Researcher: The target is a bacterial bifunctional deaminase-reductase C-terminal domain-containing protein from Actinomycetota.

Target sequence: MLLMKQGPEVKTMANILLARNLATSLGGSSRALSPKSDRIRFHQIRTLAKAILIGGQSYRNEPYSKLSLPLYISSRTLNEGAVGNKFIFNQDPAWLINRALLEQGYPVLIEGGVNFISSLIAESLIDRLYITRVNQDGDGHLFDESNLHKNYERQSIEIIDGVSFESWGVKLKSSD

Starting nanobody, numbered sequentially: EVQLVESGGGLVQAGGSLRLSCVASGIDVGKSLMAWYRQPPGNERDWVATILEGITAYADSVKGRFTVSRDNAKNTLYLQMNSLEPEDTATYYCWDVLRDIWGQGTLVTVSS

This is the structural model for those sequences.
Amino acid sequence: MLLMKQGPEVKTMANILLARNLATSLGGSSRALSPKSDRIRFHQIRTLAKAILIGGQSYRNEPYSKLSLPLYISSRTLNEGAVGNKFIFNQDPAWLINRALLEQGYPVLIEGGVNFISSLIAESLIDRLYITRVNQDGDGHLFDESNLHKNYERQSIEIIDGVSFESWGVKLKSSD
Amino acid sequence: EVQLVESGGGLVQAGGSLRLSCVASGIDVGKSLMAWYRQPPGNERDWVATILEGITAYADSVKGRFTVSRDNAKNTLYLQMNSLEPEDTATYYCWDVLRDIWGQGTLVTVSS
Repeated sequence: MLLMKQGPEVKTMANILLARNLATSLGGSSRALSPKSDRIRFHQIRTLAKAILIGGQSYRNEPYSKLSLPLYISSRTLNEGAVGNKFIFNQDPAWLINRALLEQGYPVLIEGGVNFISSLIAESLIDRLYITRVNQDGDGHLFDESNLHKNYERQSIEIIDGVSFESWGVKLKSSD
Repeated sequence: EVQLVESGGGLVQAGGSLRLSCVASGIDVGKSLMAWYRQPPGNERDWVATILEGITAYADSVKGRFTVSRDNAKNTLYLQMNSLEPEDTATYYCWDVLRDIWGQGTLVTVSS
């Protein structure tokens, strides 16, 4: 039986919420910015992933204790090791992607923080980027969109109750 | 207004196959985060499958037997169910995740 090929292979995904001022958090948490529709989408996107990848700051600040998926943490300050399905490495984000893909298969989902995702965008290492844009300001670290526009193109947008839900893919190389 | 209408359910013997359809109006199925859930008699809804932009995932209990697909021209989401087991007996629902809209459901009964 001939297997039908489904669209382009996606190995890495990321899910980001951006405030109007490009902050990724309010009061130390992205949850304060996240409407119900984004939280439902956020959790449903997790069903597509074989593993979740985060930075050390996100591990300290967000409730990952109940996550059933394998969790890969890149941190320069946490002790390396494994507890259950949580794996801490003193390695950079690109290394962490390769390790998770090798051990768990694809796709893997990068959930933050902002520095972790920004470094991967700069290197075009995220195949699909899902961005929620809310019409509210945050007070946390600002996301710099310059590498997003340089390396990625928006492939779709849906607007629901003033919230934008965007899908971005890696930009096809221009000949000029 | 968004509406989702499931069809294709029915009575089938164990080992058989069915294809469920979810016809959508008011949304573009090809751009939407969609899922299939099922509710066995007397139980809560269980996740079956998710699709977003060609990326699919399946519950362990259905992997290798069920396939999600879509026909963008007909704005329809499909669930192909093969090698059906009595434990697959349930009402099957499609779900537009962002809009939190469910179809009415279609009953699948798998006899032993």

Modeller: All structures and binding effects here are model predictions, so experiments might show something different.

Researcher: What do the nanobody mutations Ser32Arg, Ala35Ser and Thr50Ile do together?

Modeller: They are predicted to impair binding. Arg32 gains a salt bridge to the target's Glu158, and Ser35, like alanine, only grazes its Gln44. Ile50 lacks the hydroxyl for threonine's hydrogen bonds to target Gln44 and Thr47, which may contribute.

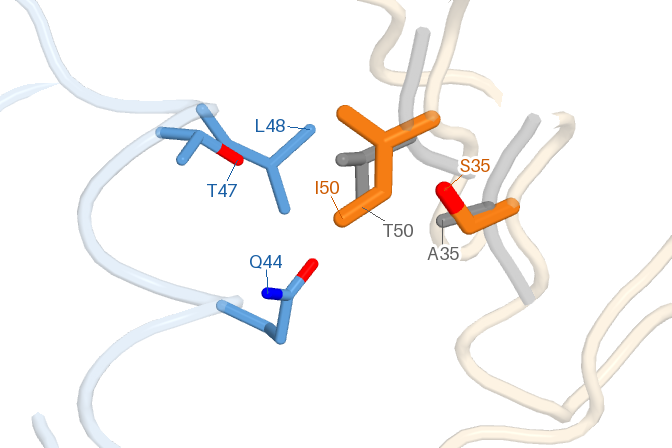
Thr50Ile and Ala35Ser near Gln44, Thr47 and Leu48, with old side chains gray, new ones orange and target residues blue. Only one of the repeated predictions is pictured each time, with dashes for its possible hydrogen bonds; some don't hold up in repeat predictions, and the text doesn't count them.

Researcher: And Thr50Asp with Leu52Pro, both in CDR2?

Modeller: That scores far below the starting design, with no reliable placement on the target. Leu52 normally lies against the target's Ile45, Leu48 and Tyr130. Proline may distort the loop, while aspartate brings charge near hydrophobic Leu48.

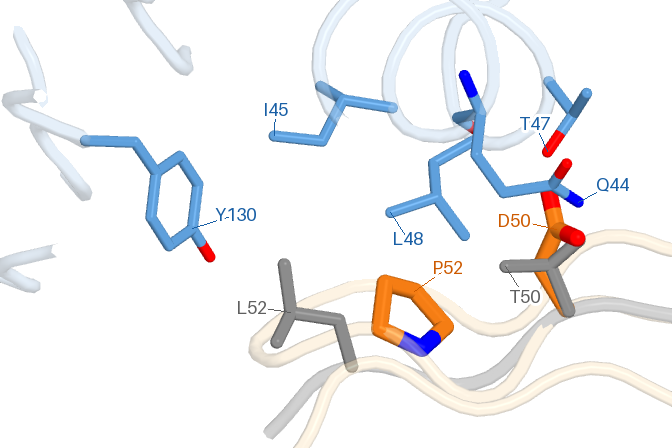
Thr50Asp and Leu52Pro, overlaid on the earlier pose, near Gln44, Ile45, Thr47, Leu48 and Tyr130.

Researcher: What about Thr56Pro, Arg99Pro and Asp100Tyr?

Modeller: They are predicted to be strongly deleterious, and the binding geometry becomes uncertain. Thr56 and Asp100 make little contact, but CDR3's Arg99 forms a salt bridge with target Glu158. Losing that, or adding two rigid prolines, could be responsible.

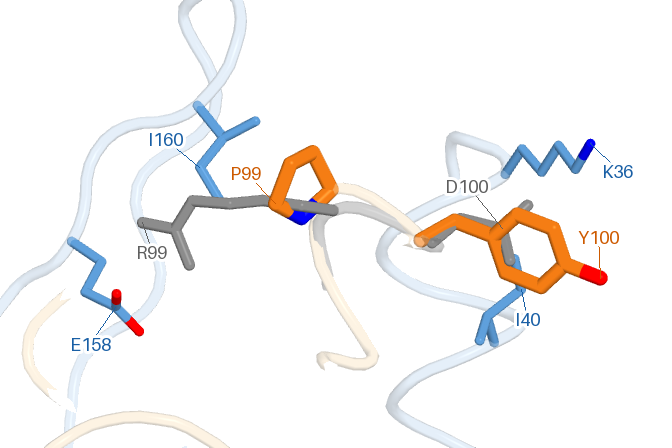
Asp100Tyr and Arg99Pro, overlaid on the earlier pose, near Lys36, Ile40, Glu158 and Ile160.

Researcher: How do Ser32Thr and Thr50Tyr fare?

Modeller: The pair scores below the starting design and cannot be positioned with confidence. Ser32 only brushes target Glu158. Tyrosine keeps a hydroxyl at 50, but probably too far out to reproduce threonine's hydrogen bonds.

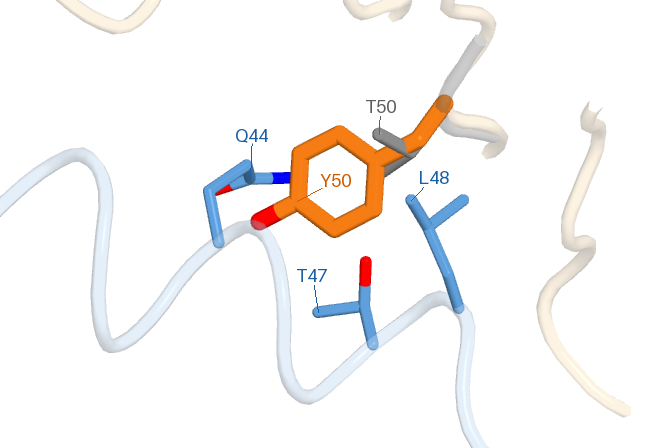
Thr50Tyr, overlaid on the earlier pose, near Gln44, Thr47 and Leu48.

Researcher: What does Ala35Asn do alone?

Modeller: It is predicted to improve binding and enters the parent sequence. Its amide hydrogen-bonds to target Gln44, which alanine hardly reaches, and the nanobody's Lys31 gains contacts with target Gln155 and Ser156. These apparently outweigh the loss of Thr50's hydrogen bonds and of framework Trp47's contact with target Thr47.

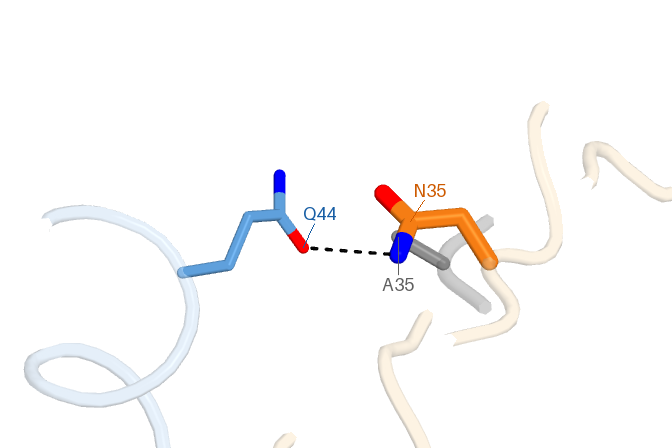
Ala35Asn beside Gln44.

Researcher: Next is Ser32Asn, in CDR1.

Modeller: It scores far below the parent sequence, leaving no dependable model of the complex. In the parent sequence, Ser32 now hydrogen-bonds to target Glu158. Asparagine can donate hydrogen bonds too, so size or geometry may be the obstacle.

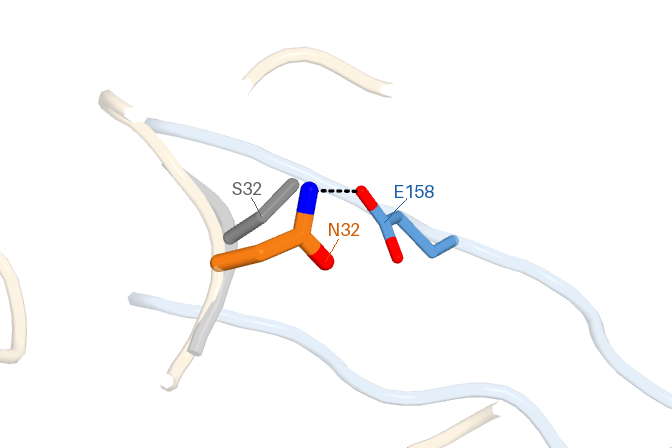
Ser32Asn beside Glu158.

Researcher: What happens with Ala57Thr and Leu98Met?

Modeller: The combination is predicted to be beneficial, and both carry forward. Thr57 touches target Thr47 as well as Leu48. Flexible Met98 keeps leucine's contacts with target Arg41, Ile160 and Phe165 and adds Ser37. Either could supply the gain.

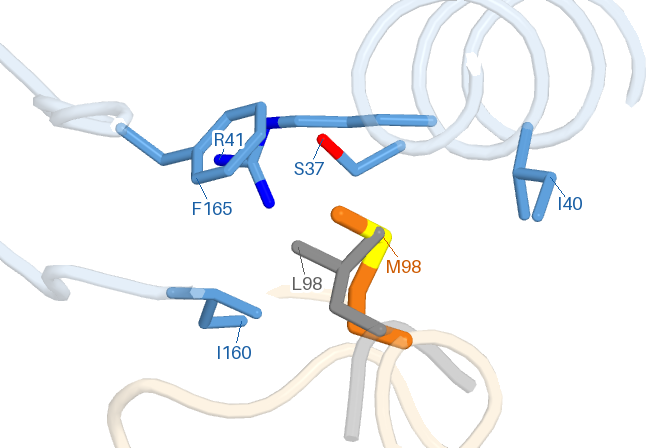
Leu98Met among Ser37, Ile40, Arg41, Ile160 and Phe165.

Researcher: And Thr57Phe?

Modeller: Predicted binding is greatly impaired, and the nanobody's placement is unresolved. Thr57 rests against the target's Thr47 and Leu48, where there is probably too little room for an aromatic ring.

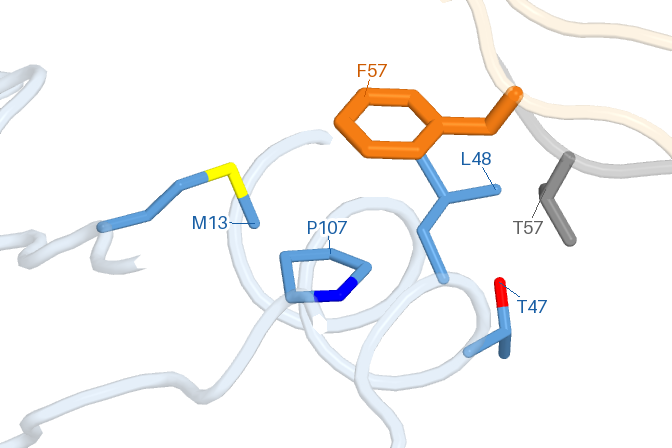
Thr57Phe near Met13, Thr47, Leu48 and Pro107.

Researcher: What about Leu52Phe, Thr56His and Thr57Ser?

Modeller: Together they score below the parent sequence. Phe52 keeps leucine's partners and adds target Arg41, His56 remains peripheral, and Ser57 hydrogen-bonds to the backbone of target Thr47. These contacts don't explain the decline.

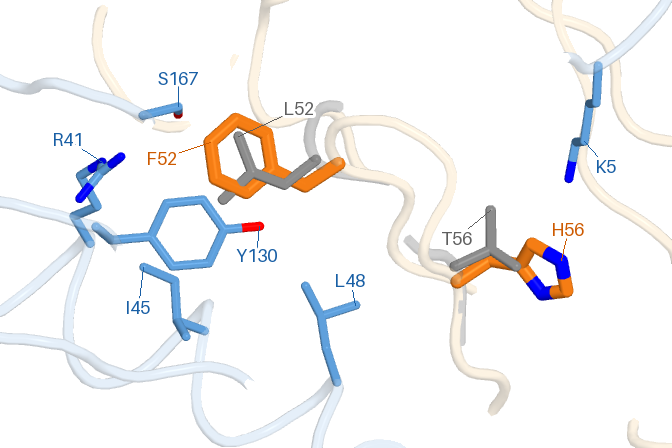
Leu52Phe and Thr56His near Lys5, Arg41, Ile45, Leu48, Tyr130 and Ser167.

Researcher: How does CDR2 respond to Glu53Gly, Gly54Asp and Thr57Gln?

Modeller: This step is predicted to be highly deleterious and gives no trustworthy pose. Glycine removes Glu53's salt bridge to target Arg128 and its hydrogen bonds to Ser156 and Ser167. Gly54 has no stable contact to lose, while glutamine may crowd position 57.

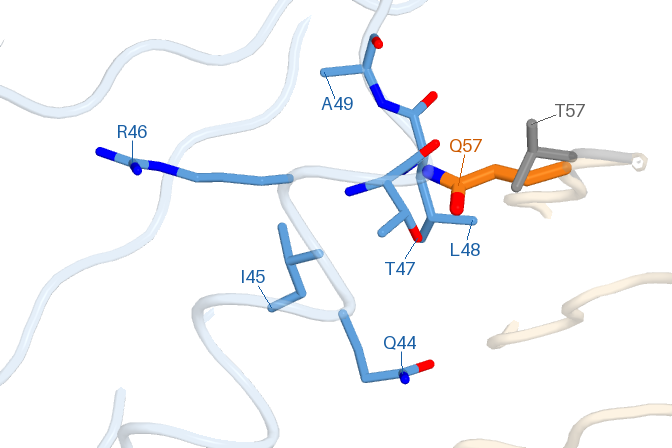
Thr57Gln, overlaid on the earlier pose, near the stretch from Gln44 to Ala49.

Researcher: And Leu33Tyr, Val97Ser and Arg99Ile?

Modeller: They score far below the parent sequence, with the docking left in doubt. Leu33 and Val97 both lean on target Gln44, so a bulkier group and a smaller polar one may spoil that fit. Isoleucine also cannot keep Arg99's salt bridge.

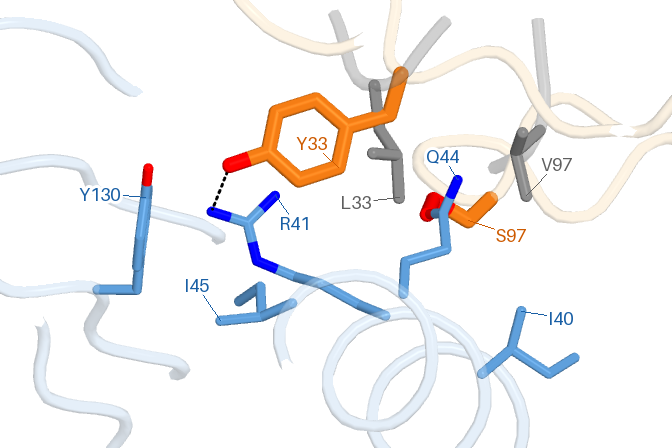
Leu33Tyr and Val97Ser near Ile40, Arg41, Gln44, Ile45 and Tyr130.

Researcher: What does Glu53Gly do by itself?

Modeller: It is predicted to impair binding severely, again without a settled pose. This mutation alone could therefore account for the earlier triple's result, probably because the carboxylate anchors CDR2 to the target's Arg128 and nearby serines.

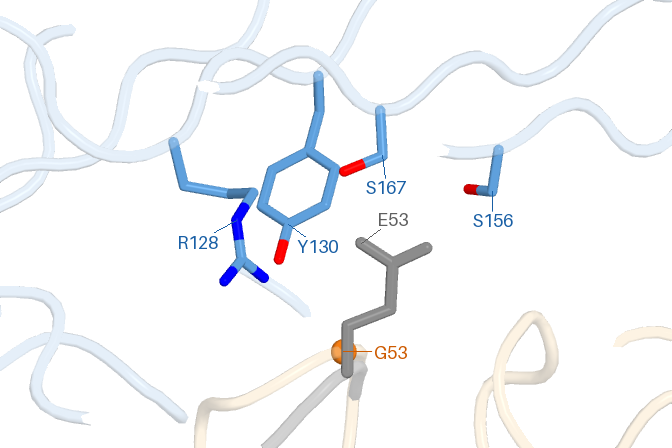
Glu53Gly, overlaid on the earlier pose, near Arg128, Tyr130, Ser156 and Ser167.

Researcher: How about Thr57Val?

Modeller: Valine scores below threonine. It has a similar shape and still touches target Thr47 and Leu48, so the contacts offer no explanation. A methyl may suit this spot less well than a hydroxyl.

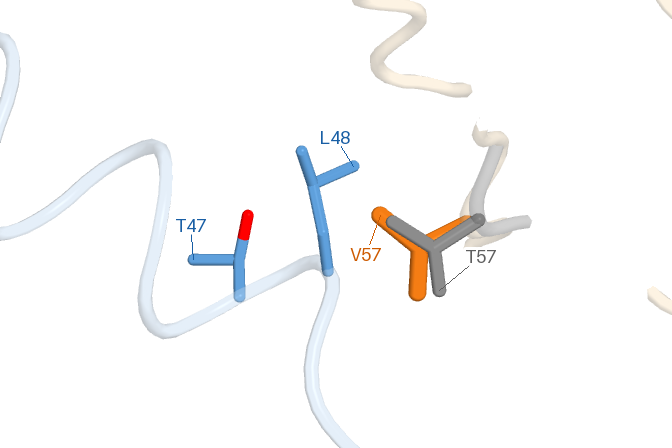
Thr57Val beside Thr47 and Leu48.

Researcher: What comes of Asn35Ala, Gly54Glu and Thr57Gly?

Modeller: The set is predicted to improve binding and becomes the parent sequence. Glu54 adds a second salt bridge to target Arg128, while Gly57 largely withdraws from Thr47 and Leu48. Restoring Ala35 gives up a hydrogen bond to target Gln44, but the nanobody's Tyr37 and Thr50 now each make one, and Trp47 regains its contact. The mutations' separate contributions are unknown.

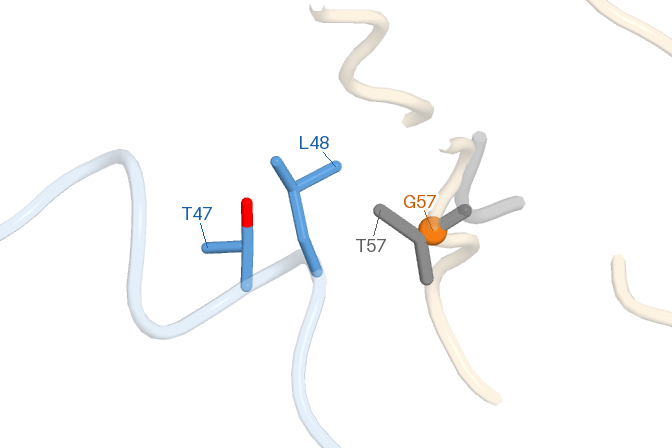
Thr57Gly beside Thr47 and Leu48.

Researcher: And Leu33Pro?

Modeller: It is predicted to be strongly deleterious. Leucine nestles against target Arg41 and Gln44, whereas proline only skims Arg41. The shorter side chain probably leaves a gap and may also strain CDR1.

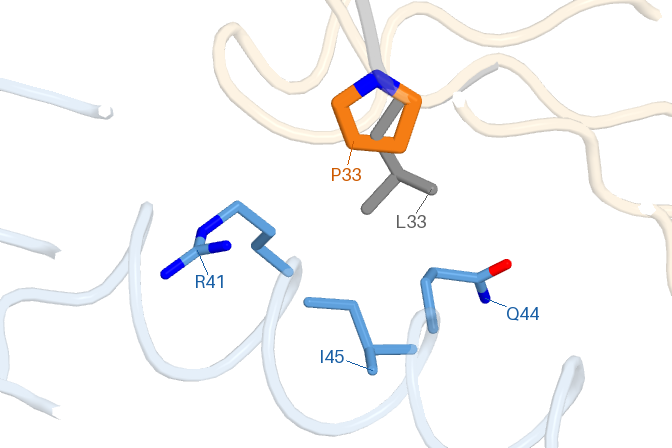
Leu33Pro near Arg41, Gln44 and Ile45.

Researcher: Which design is best overall?

Modeller: The one that differs from the start by Gly54Glu, Ala57Gly and Leu98Met. It scores far above the starting design, and its interface is predicted with confidence.

Final sequence: EVQLVESGGGLVQAGGSLRLSCVASGIDVGKSLMAWYRQPPGNERDWVATILEEITGYADSVKGRFTVSRDNAKNTLYLQMNSLEPEDTATYYCWDVMRDIWGQGTLVTVSS

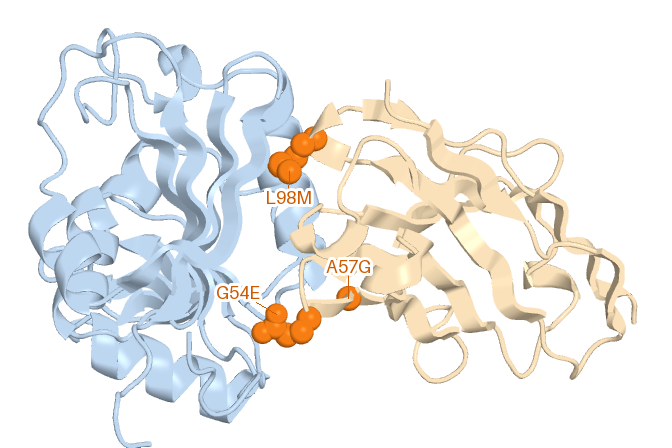
The final complex, with the target pale blue, the nanobody pale orange and side chains that differ from the start as orange spheres.

Researcher: What does this target want from a binder?

Modeller: The predictions favor hydrophobic side chains against its helical stretch from Ile40 to Leu48. The nanobody's Leu33, Leu52, Ile55, Trp95 and Val97 cover that surface, and Met98 reaches from it to target Ile160 and Phe165. Hydroxyls on the nanobody's Tyr37 and Thr50 satisfy target Gln44.

Around that core, they favor complementary charges: Glu53 and Glu54 facing target Arg128, Arg99 facing Glu158, and Asp100 facing Lys36. Serine suits position 32, also beside Glu158, and a small residue suits 57.

Single mutations argue against removing Glu53's side chain and against proline at 33, asparagine at 32, and phenylalanine or valine at 57. Replacing Thr50, Leu52 or Arg99 also looks unfavorable, though that evidence comes only from combinations.